The binder, a nanobody, covers a largely helical surface of DarP, a dual-action ribosomal maturation protein from Gammaproteobacteria. Leucines and alanines lie there among charged side chains, with loops alongside.

Target sequence: MSEHHLPPDSIGEHDEEYLGPSKSQVKREAHAAQALGVGLAELDSEALDRLPITDRLRDAVEQLKATRSRGAAKRQRQYIGRLMREEDVEAIETALRRLDPNSPENQRRQMQAEAWRDALIDDHEAITRFIDSYPAVDVQHLRQLQRSARTEAAREEYGKASRALFLEVRDVIEAAGDMNDEGTNPA

Starting nanobody: QVQLQESGGGLVQAGGSLRLSCAASGSGFFIYYMGWYRQAPGKEREQVAGITLTGTTRYADSVKGRFTISRDNDTVYLQMNSLKPEDTAVYYCAASAFDSYRPSSPNTYWGQGTQVTVSS

All structures and outcomes described here are computed; none comes from an experiment. Residues are numbered sequentially along each chain, not by an antibody scheme.

Initially, the binder's CDR1 lies against target Leu36 and Leu96, CDR2 reaches target Leu36 and Glu93, and CDR3 covers target Leu43 and the stretch from Leu96 to Asn102. Each candidate carries edits to the incumbent, the best nanobody so far, and is compared with it.

## Candidate 1

This candidate has lysine in place of Thr52 and histidine in place of Thr54, both in CDR2. Thr52 grazes target Glu93, while Thr54 hydrogen-bonds to it. The modelled interface deteriorates sharply. No reliable binding arrangement emerges; the larger side chains may crowd the target helix, despite lysine's complementary charge.

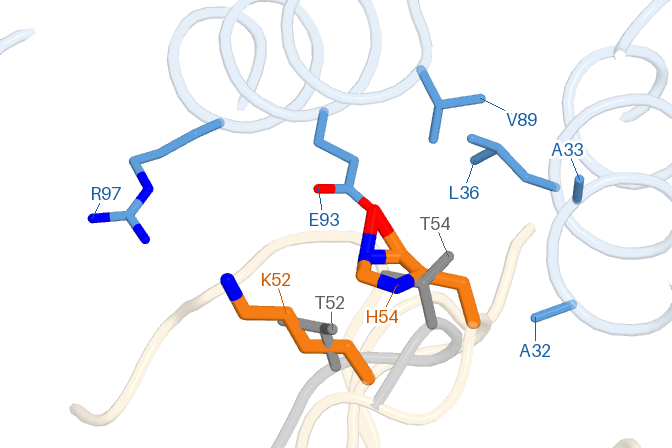
Lysine in place of Thr52 and histidine in place of Thr54, with old side chains gray, new ones orange, and target residues, including Glu93, blue. Throughout, dashed lines are the polar contacts of just the one model drawn; some don't hold up in repeat predictions, and the text doesn't count them.

## Candidate 2

The edits are alanine in place of Thr54, the partner of target Glu93, and valine in place of Phe98, a CDR3 residue nestled against target Leu43, Ala47, Leu96 and Leu99 through Pro101. Predicted affinity is far lower. The binder cannot be placed confidently, plausibly because it loses both a hydroxyl and a broad nonpolar surface.

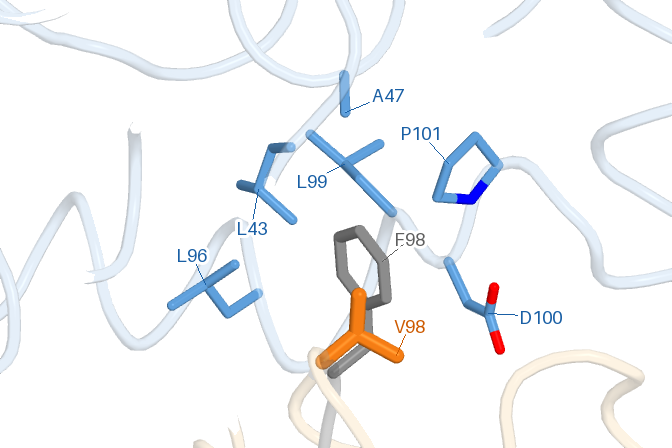
Valine in place of Phe98, overlaid on the incumbent's pose near target Leu43, Leu96 and Leu99.

## Candidate 3

Leucine in place of Phe98, on the target's leucine patch, accompanies serine in place of Asp99, which contacts target Arg97 and shares a backbone hydrogen bond with target Leu96. The pair is predicted to diminish binding greatly. No dependable complex results, suggesting that keeping position 98 hydrophobic does not by itself secure this loop.

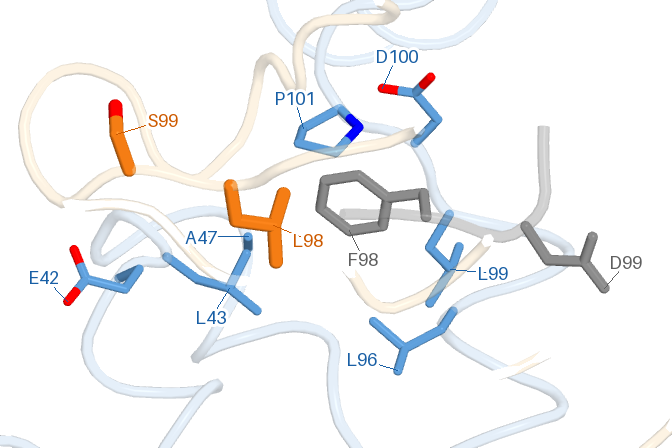
Leucine in place of Phe98 and serine in place of Asp99, overlaid on the incumbent's pose near target Leu43 and Leu96.

## Candidate 4

CDR3 takes glutamate in place of Phe98 and histidine in place of Tyr101. The old rings rest on the target's leucines and Arg97, respectively. Predicted affinity is much lower, and the binder's position is uncertain. Burying a carboxylate among leucines would probably be costly.

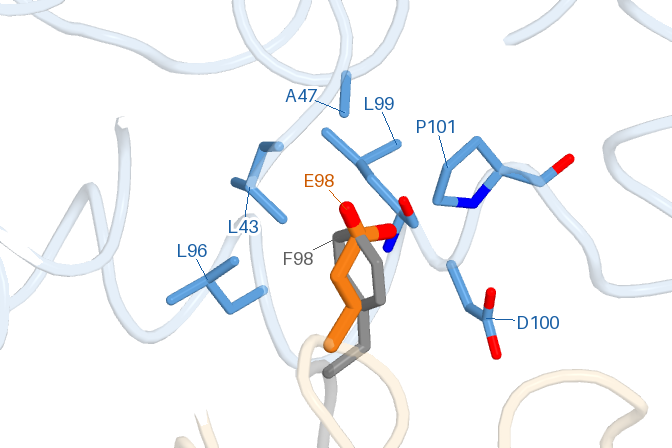
Glutamate in place of Phe98, overlaid on the incumbent's pose near target Leu96, Leu99 and Asp100.

## Candidate 5

Tyrosine in place of Leu53 comes with asparagine in place of Ser105. Leu53, in CDR2, lies against target Ala35 and Leu36; Ser105, in CDR3, brushes target Asp100. The modelled interface deteriorates severely. Contacts cannot be assigned with confidence, but tyrosine may be too bulky so close to the helix.

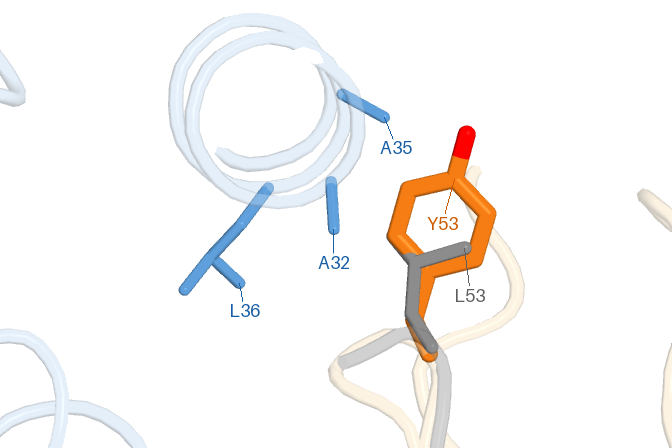
Tyrosine in place of Leu53, overlaid on the incumbent's pose near target Ala32, Ala35 and Leu36.

## Candidate 6

Asparagine in place of Ser105 recurs beside target Asp100, now with tyrosine in place of Phe98 on the leucine patch. Predicted affinity is lower. Binder Asn105 hydrogen-bonds to target Asp100 and Asn102, but Tyr98 loses contact with target Leu43 and Ala47. Its hydroxyl may suit that nonpolar corner poorly.

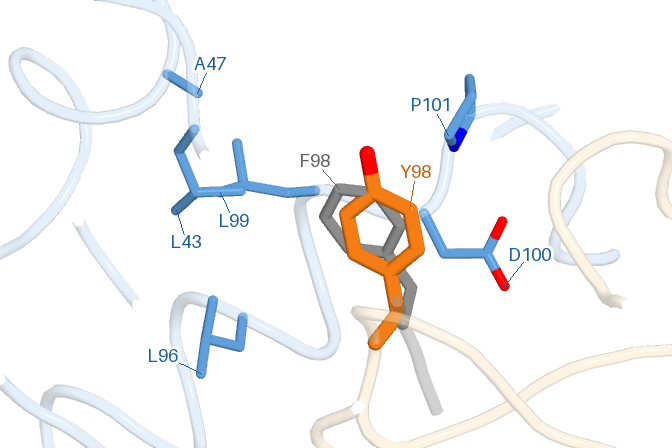
Tyrosine in place of Phe98, with target Leu43, Ala47, Leu96 and Leu99.

## Candidate 7

This candidate puts glutamine in place of Gly28, a CDR1 residue skimming target Glu42, and arginine in place of Phe98 among the target leucines. These edits are predicted to diminish binding substantially. No trustworthy placement emerges. Arginine's charge probably mismatches the patch, and losing glycine may constrain CDR1.

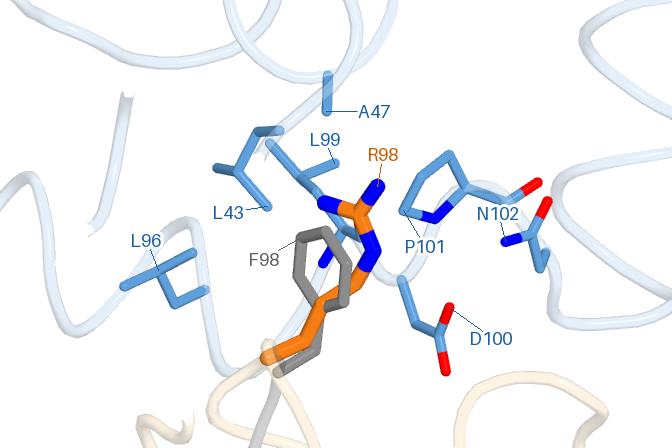
Arginine in place of Phe98, overlaid on the incumbent's pose near target Leu43, Leu99 and Asp100.

## Candidate 8

The starting design, still the incumbent, receives isoleucine in place of Leu53 and arginine in place of Thr108. Leu53 touches target Ala35 and Leu36, whereas Thr108, in CDR3, has no consistent partner. The modelled interface improves, and both edits are carried forward.

Binder Ile53 keeps the leucine's contacts, while Arg108 forms a salt bridge with target Asp100 and meets target Asn102. The binder shifts, its Thr52 gaining a hydrogen bond to target Glu93 and its Thr54 reaching target Leu36. Either the charge pairing or a better-seated CDR2 could account for the gain.

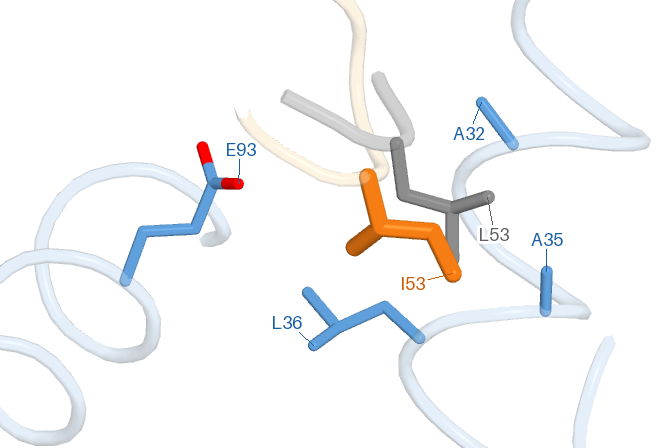
Isoleucine in place of Leu53, with target Ala32, Ala35, Leu36 and Glu93.

## Candidate 9

CDR3 receives leucine in place of Ser96, which hydrogen-bonds to target Asp100, and threonine in place of Ser105, now without a lasting contact. Predicted affinity is higher, making this the incumbent.

Binder Leu96 rests against target Asp100, and Thr105 remains unengaged. Elsewhere, binder Tyr32 hydrogen-bonds to the backbone of target Leu96, Tyr33 meets target Arg97, and the Ile53 backbone bonds to target Glu93. Binder Ile53 releases target Ala35, and Thr54 releases target Leu36. The benefit may come from this wider resettling.

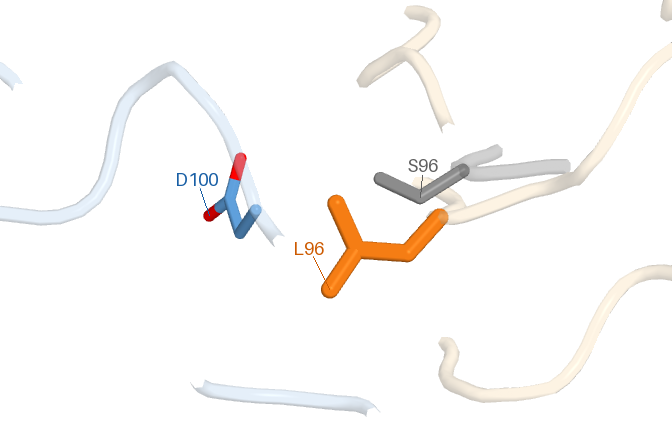
Leucine in place of Ser96, beside target Asp100.

## Candidate 10

The edits are phenylalanine in place of Tyr32, the CDR1 ring that touches target Leu96 and bonds to its backbone, and serine in place of Thr52, which bonds to target Glu93. Predicted affinity is essentially unchanged, so the incumbent stays.

Binder Phe32 loses the hydrogen bond but contacts target Leu96 and Arg97, Ser52 still bonds to target Glu93, and Pro106 gains target Asp100. The edits may each be neutral or may offset one another.

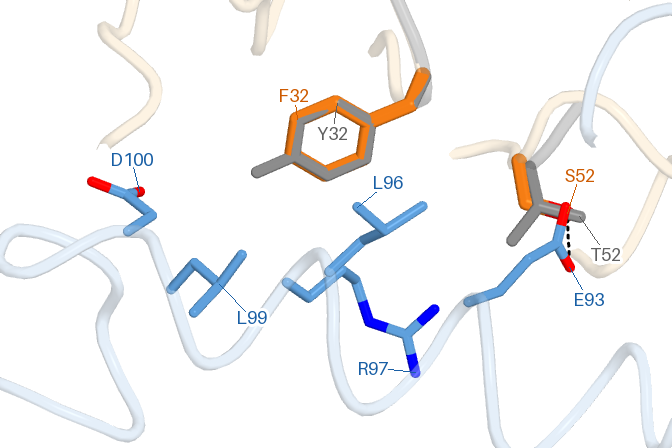
Phenylalanine in place of Tyr32 and serine in place of Thr52, with target Glu93, Leu96 and Arg97.

## Candidate 11

Phenylalanine in place of Tyr32 returns against target Leu96, joined by asparagine in place of Arg102, a CDR3 residue with no stable partner. This combination is predicted to boost binding and becomes the incumbent.

Binder Phe32 again contacts target Leu96 and Arg97, and Pro106 gains target Asp100, while binder Asn102 stays unengaged. Keeping the binder's Thr52 or removing its Arg102 may give the advantage over candidate 10; the contacts do not explain it.

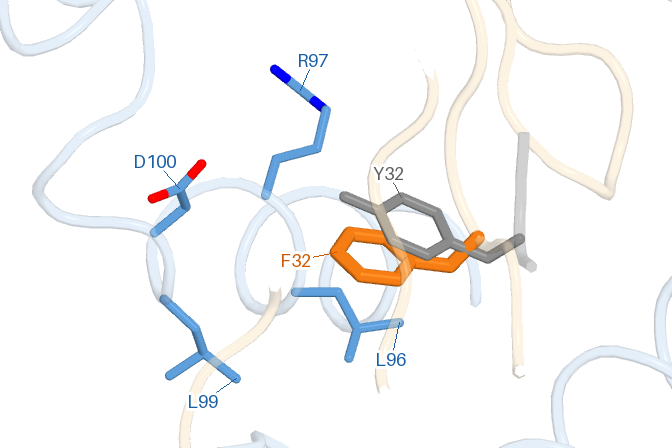
Phenylalanine in place of Tyr32, with target Leu96, Arg97 and Asp100.

## Candidate 12

Asparagine in place of Arg58 removes a CDR2 positive charge near target Arg97. It comes with isoleucine in place of Phe98, which now touches target Leu43, Leu96 and Leu99. The modelled interface deteriorates.

Binder Ile98 meets target Glu42 and Leu43 but misses the other leucines, and binder Ser104 loses its hydrogen bond to target Asp44. Lost packing probably outweighs any relief from repulsion.

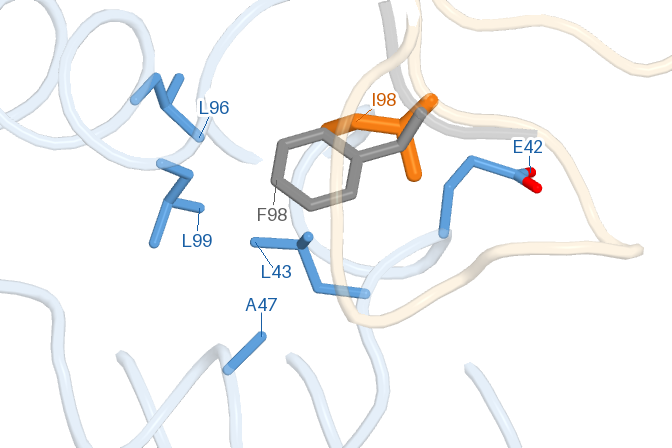
Isoleucine in place of Phe98, with target Glu42, Leu43, Leu96 and Leu99.

## Candidate 13

This candidate has asparagine in place of Phe30 and valine in place of Phe98. Phe30, in CDR1, spans target Leu36, Gly39, Leu40, Glu42 and Leu43, adjoining the patch under Phe98. Predicted affinity is far lower.

The binder shifts, with Asn30 merely grazing target Gly39, Val98 touching target Glu42 and Leu43, and Ile53 losing target Leu36 and Glu93. The smaller side chains apparently cannot cover this hydrophobic face.

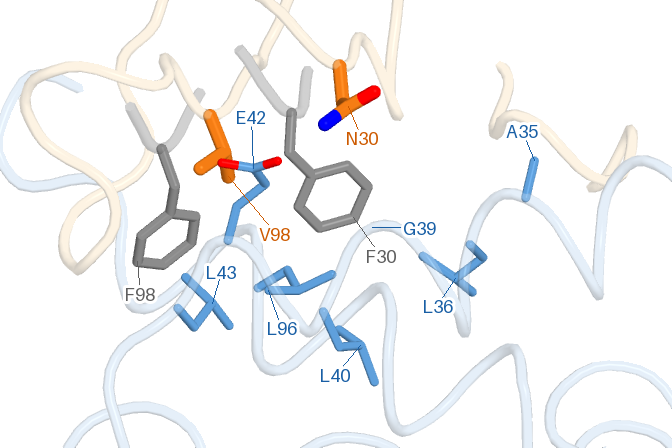
Asparagine in place of Phe30 and valine in place of Phe98, with target Leu36, Gly39 and Leu43.

## Candidate 14

Tyrosine in place of Gly28 is paired with glutamine in place of Arg108. Gly28 skims target Glu42, and Arg108 by now only brushes target Asp100, Ser103 and Pro104. The modelled interface deteriorates drastically, leaving no credible arrangement. Such light contacts do not explain the loss, although glycine's flexibility or arginine's charge may matter.

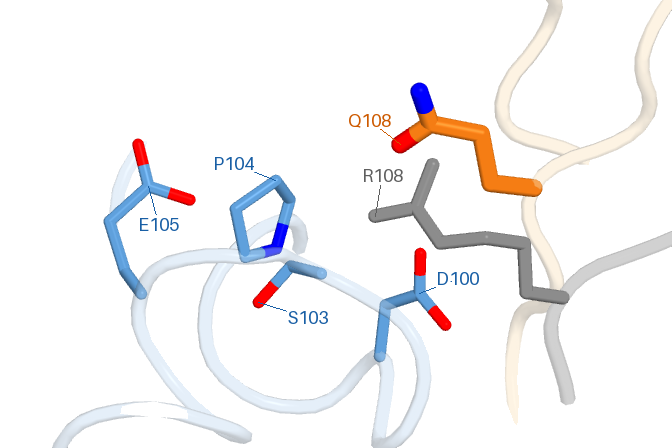
Glutamine in place of Arg108, with target Asp100, Ser103 and Pro104.

## Candidate 15

The binder takes leucine in place of Thr54 and lysine in place of Pro106. Thr54 touches target Ala32 and Val89 and hydrogen-bonds to target Glu93; Pro106, in CDR3, lies on target Leu99 and Asp100. The edits are predicted to diminish binding severely. No convincing complex forms, perhaps because leucine lacks the bonding hydroxyl and lysine loosens the loop.

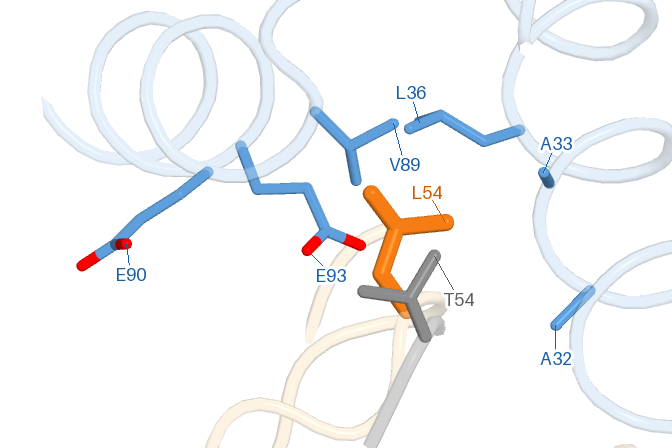
Leucine in place of Thr54, overlaid on the incumbent's pose near target Ala32, Val89 and Glu93.

## Candidate 16

Serine in place of Thr52, the partner of target Glu93, accompanies aspartate in place of the binder's unengaged Asn102. Predicted affinity is lower. Ser52 keeps its hydrogen bond and Asp102 finds no regular partner, but binder Ser104 loses its bond to target Asp44. Added negative charge may be unfavorable near this acidic surface, though serine could also contribute.

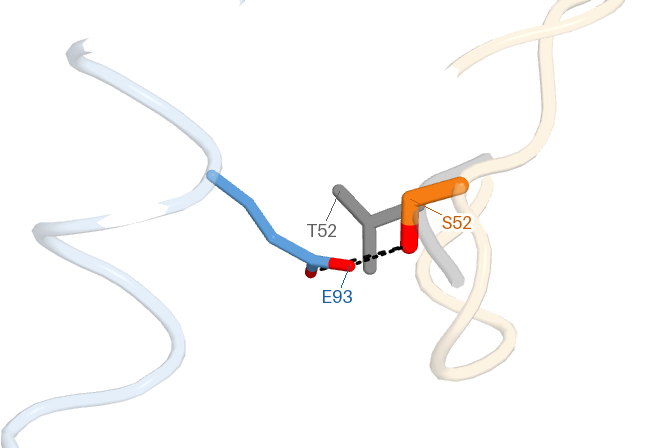
Serine in place of Thr52, beside target Glu93.

## Candidate 17

The binder's CDR3 has glutamine in place of Leu96, which contacts target Arg97 and Asp100, and asparagine in place of Pro103, which shares a backbone hydrogen bond with target Asp44. The modelled interface deteriorates.

Binder Gln96 hydrogen-bonds to target Asp100, while Asn103 keeps the backbone bond and adds target Leu43. These gains may not repay the loss of leucine's packing or proline's rigidity.

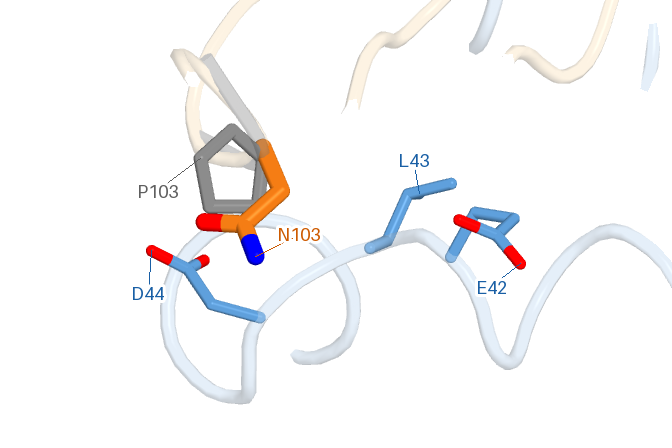
Asparagine in place of Pro103, with target Glu42, Leu43 and Asp44.

## Candidate 18

The edits are lysine in place of Tyr33, the CDR1 ring against target Arg97, and arginine in place of Phe98 on the leucine patch. Predicted affinity is much lower.

The binder adopts a different pose: Lys33 forms a salt bridge with target Glu42, and Arg98 forms one with target Glu93 while touching target Ala35 and Leu36. These charge pairs seem a poor substitute for aromatic packing.

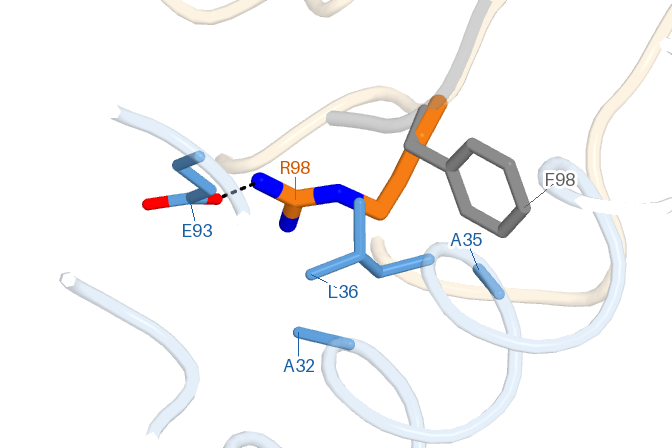
Arginine in place of Phe98 near target Ala35, Leu36 and Glu93, with the old binder overlaid on the new pose.

## The resulting design

Candidate 11 is the best overall, with far higher predicted affinity than the starting nanobody. It carries phenylalanine in place of Tyr32, isoleucine in place of Leu53, leucine in place of Ser96, asparagine in place of Arg102, threonine in place of Ser105 and arginine in place of Thr108.

Final sequence: QVQLQESGGGLVQAGGSLRLSCAASGSGFFIFYMGWYRQAPGKEREQVAGITITGTTRYADSVKGRFTISRDNDTVYLQMNSLKPEDTAVYYCAALAFDSYNPSTPNRYWGQGTQVTVSS

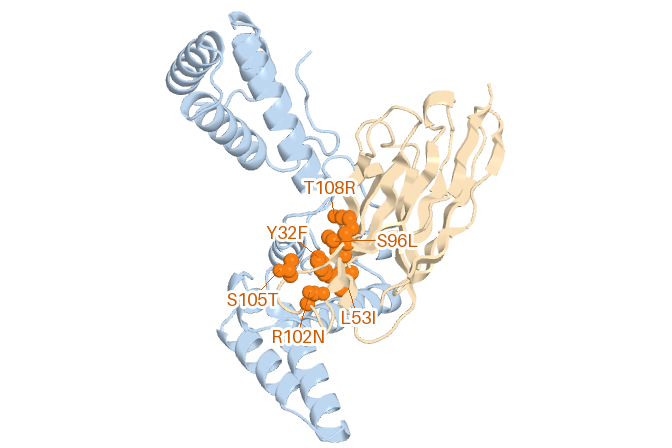
The whole final complex, with the target pale blue, the binder pale orange, and side chains that differ from the start as orange spheres.

Because the edits come in pairs, preferences at single positions are inferences. The predictions favor phenylalanines at binder positions 30, 32 and 98, covering target Leu36, Leu40, Leu43, Leu96 and Leu99. In CDR2 they favor small hydroxyl-bearing residues at 52 and 54 to hydrogen-bond with target Glu93, with isoleucine between them. Around this core, binder Tyr33, Leu96 and Pro106 supply packing against target Arg97 and Asp100, while binder Pro103 and Ser104 hold target Asp44. Arginine at 108 may help, although its salt bridge does not persist.

The predictions disfavor bulky replacements at binder positions 52 to 54 and, more tentatively, negative charge at 102. Above all, they argue against replacing binder Phe98: every candidate lacking it fares worse, even those that gain hydrogen bonds or salt bridges.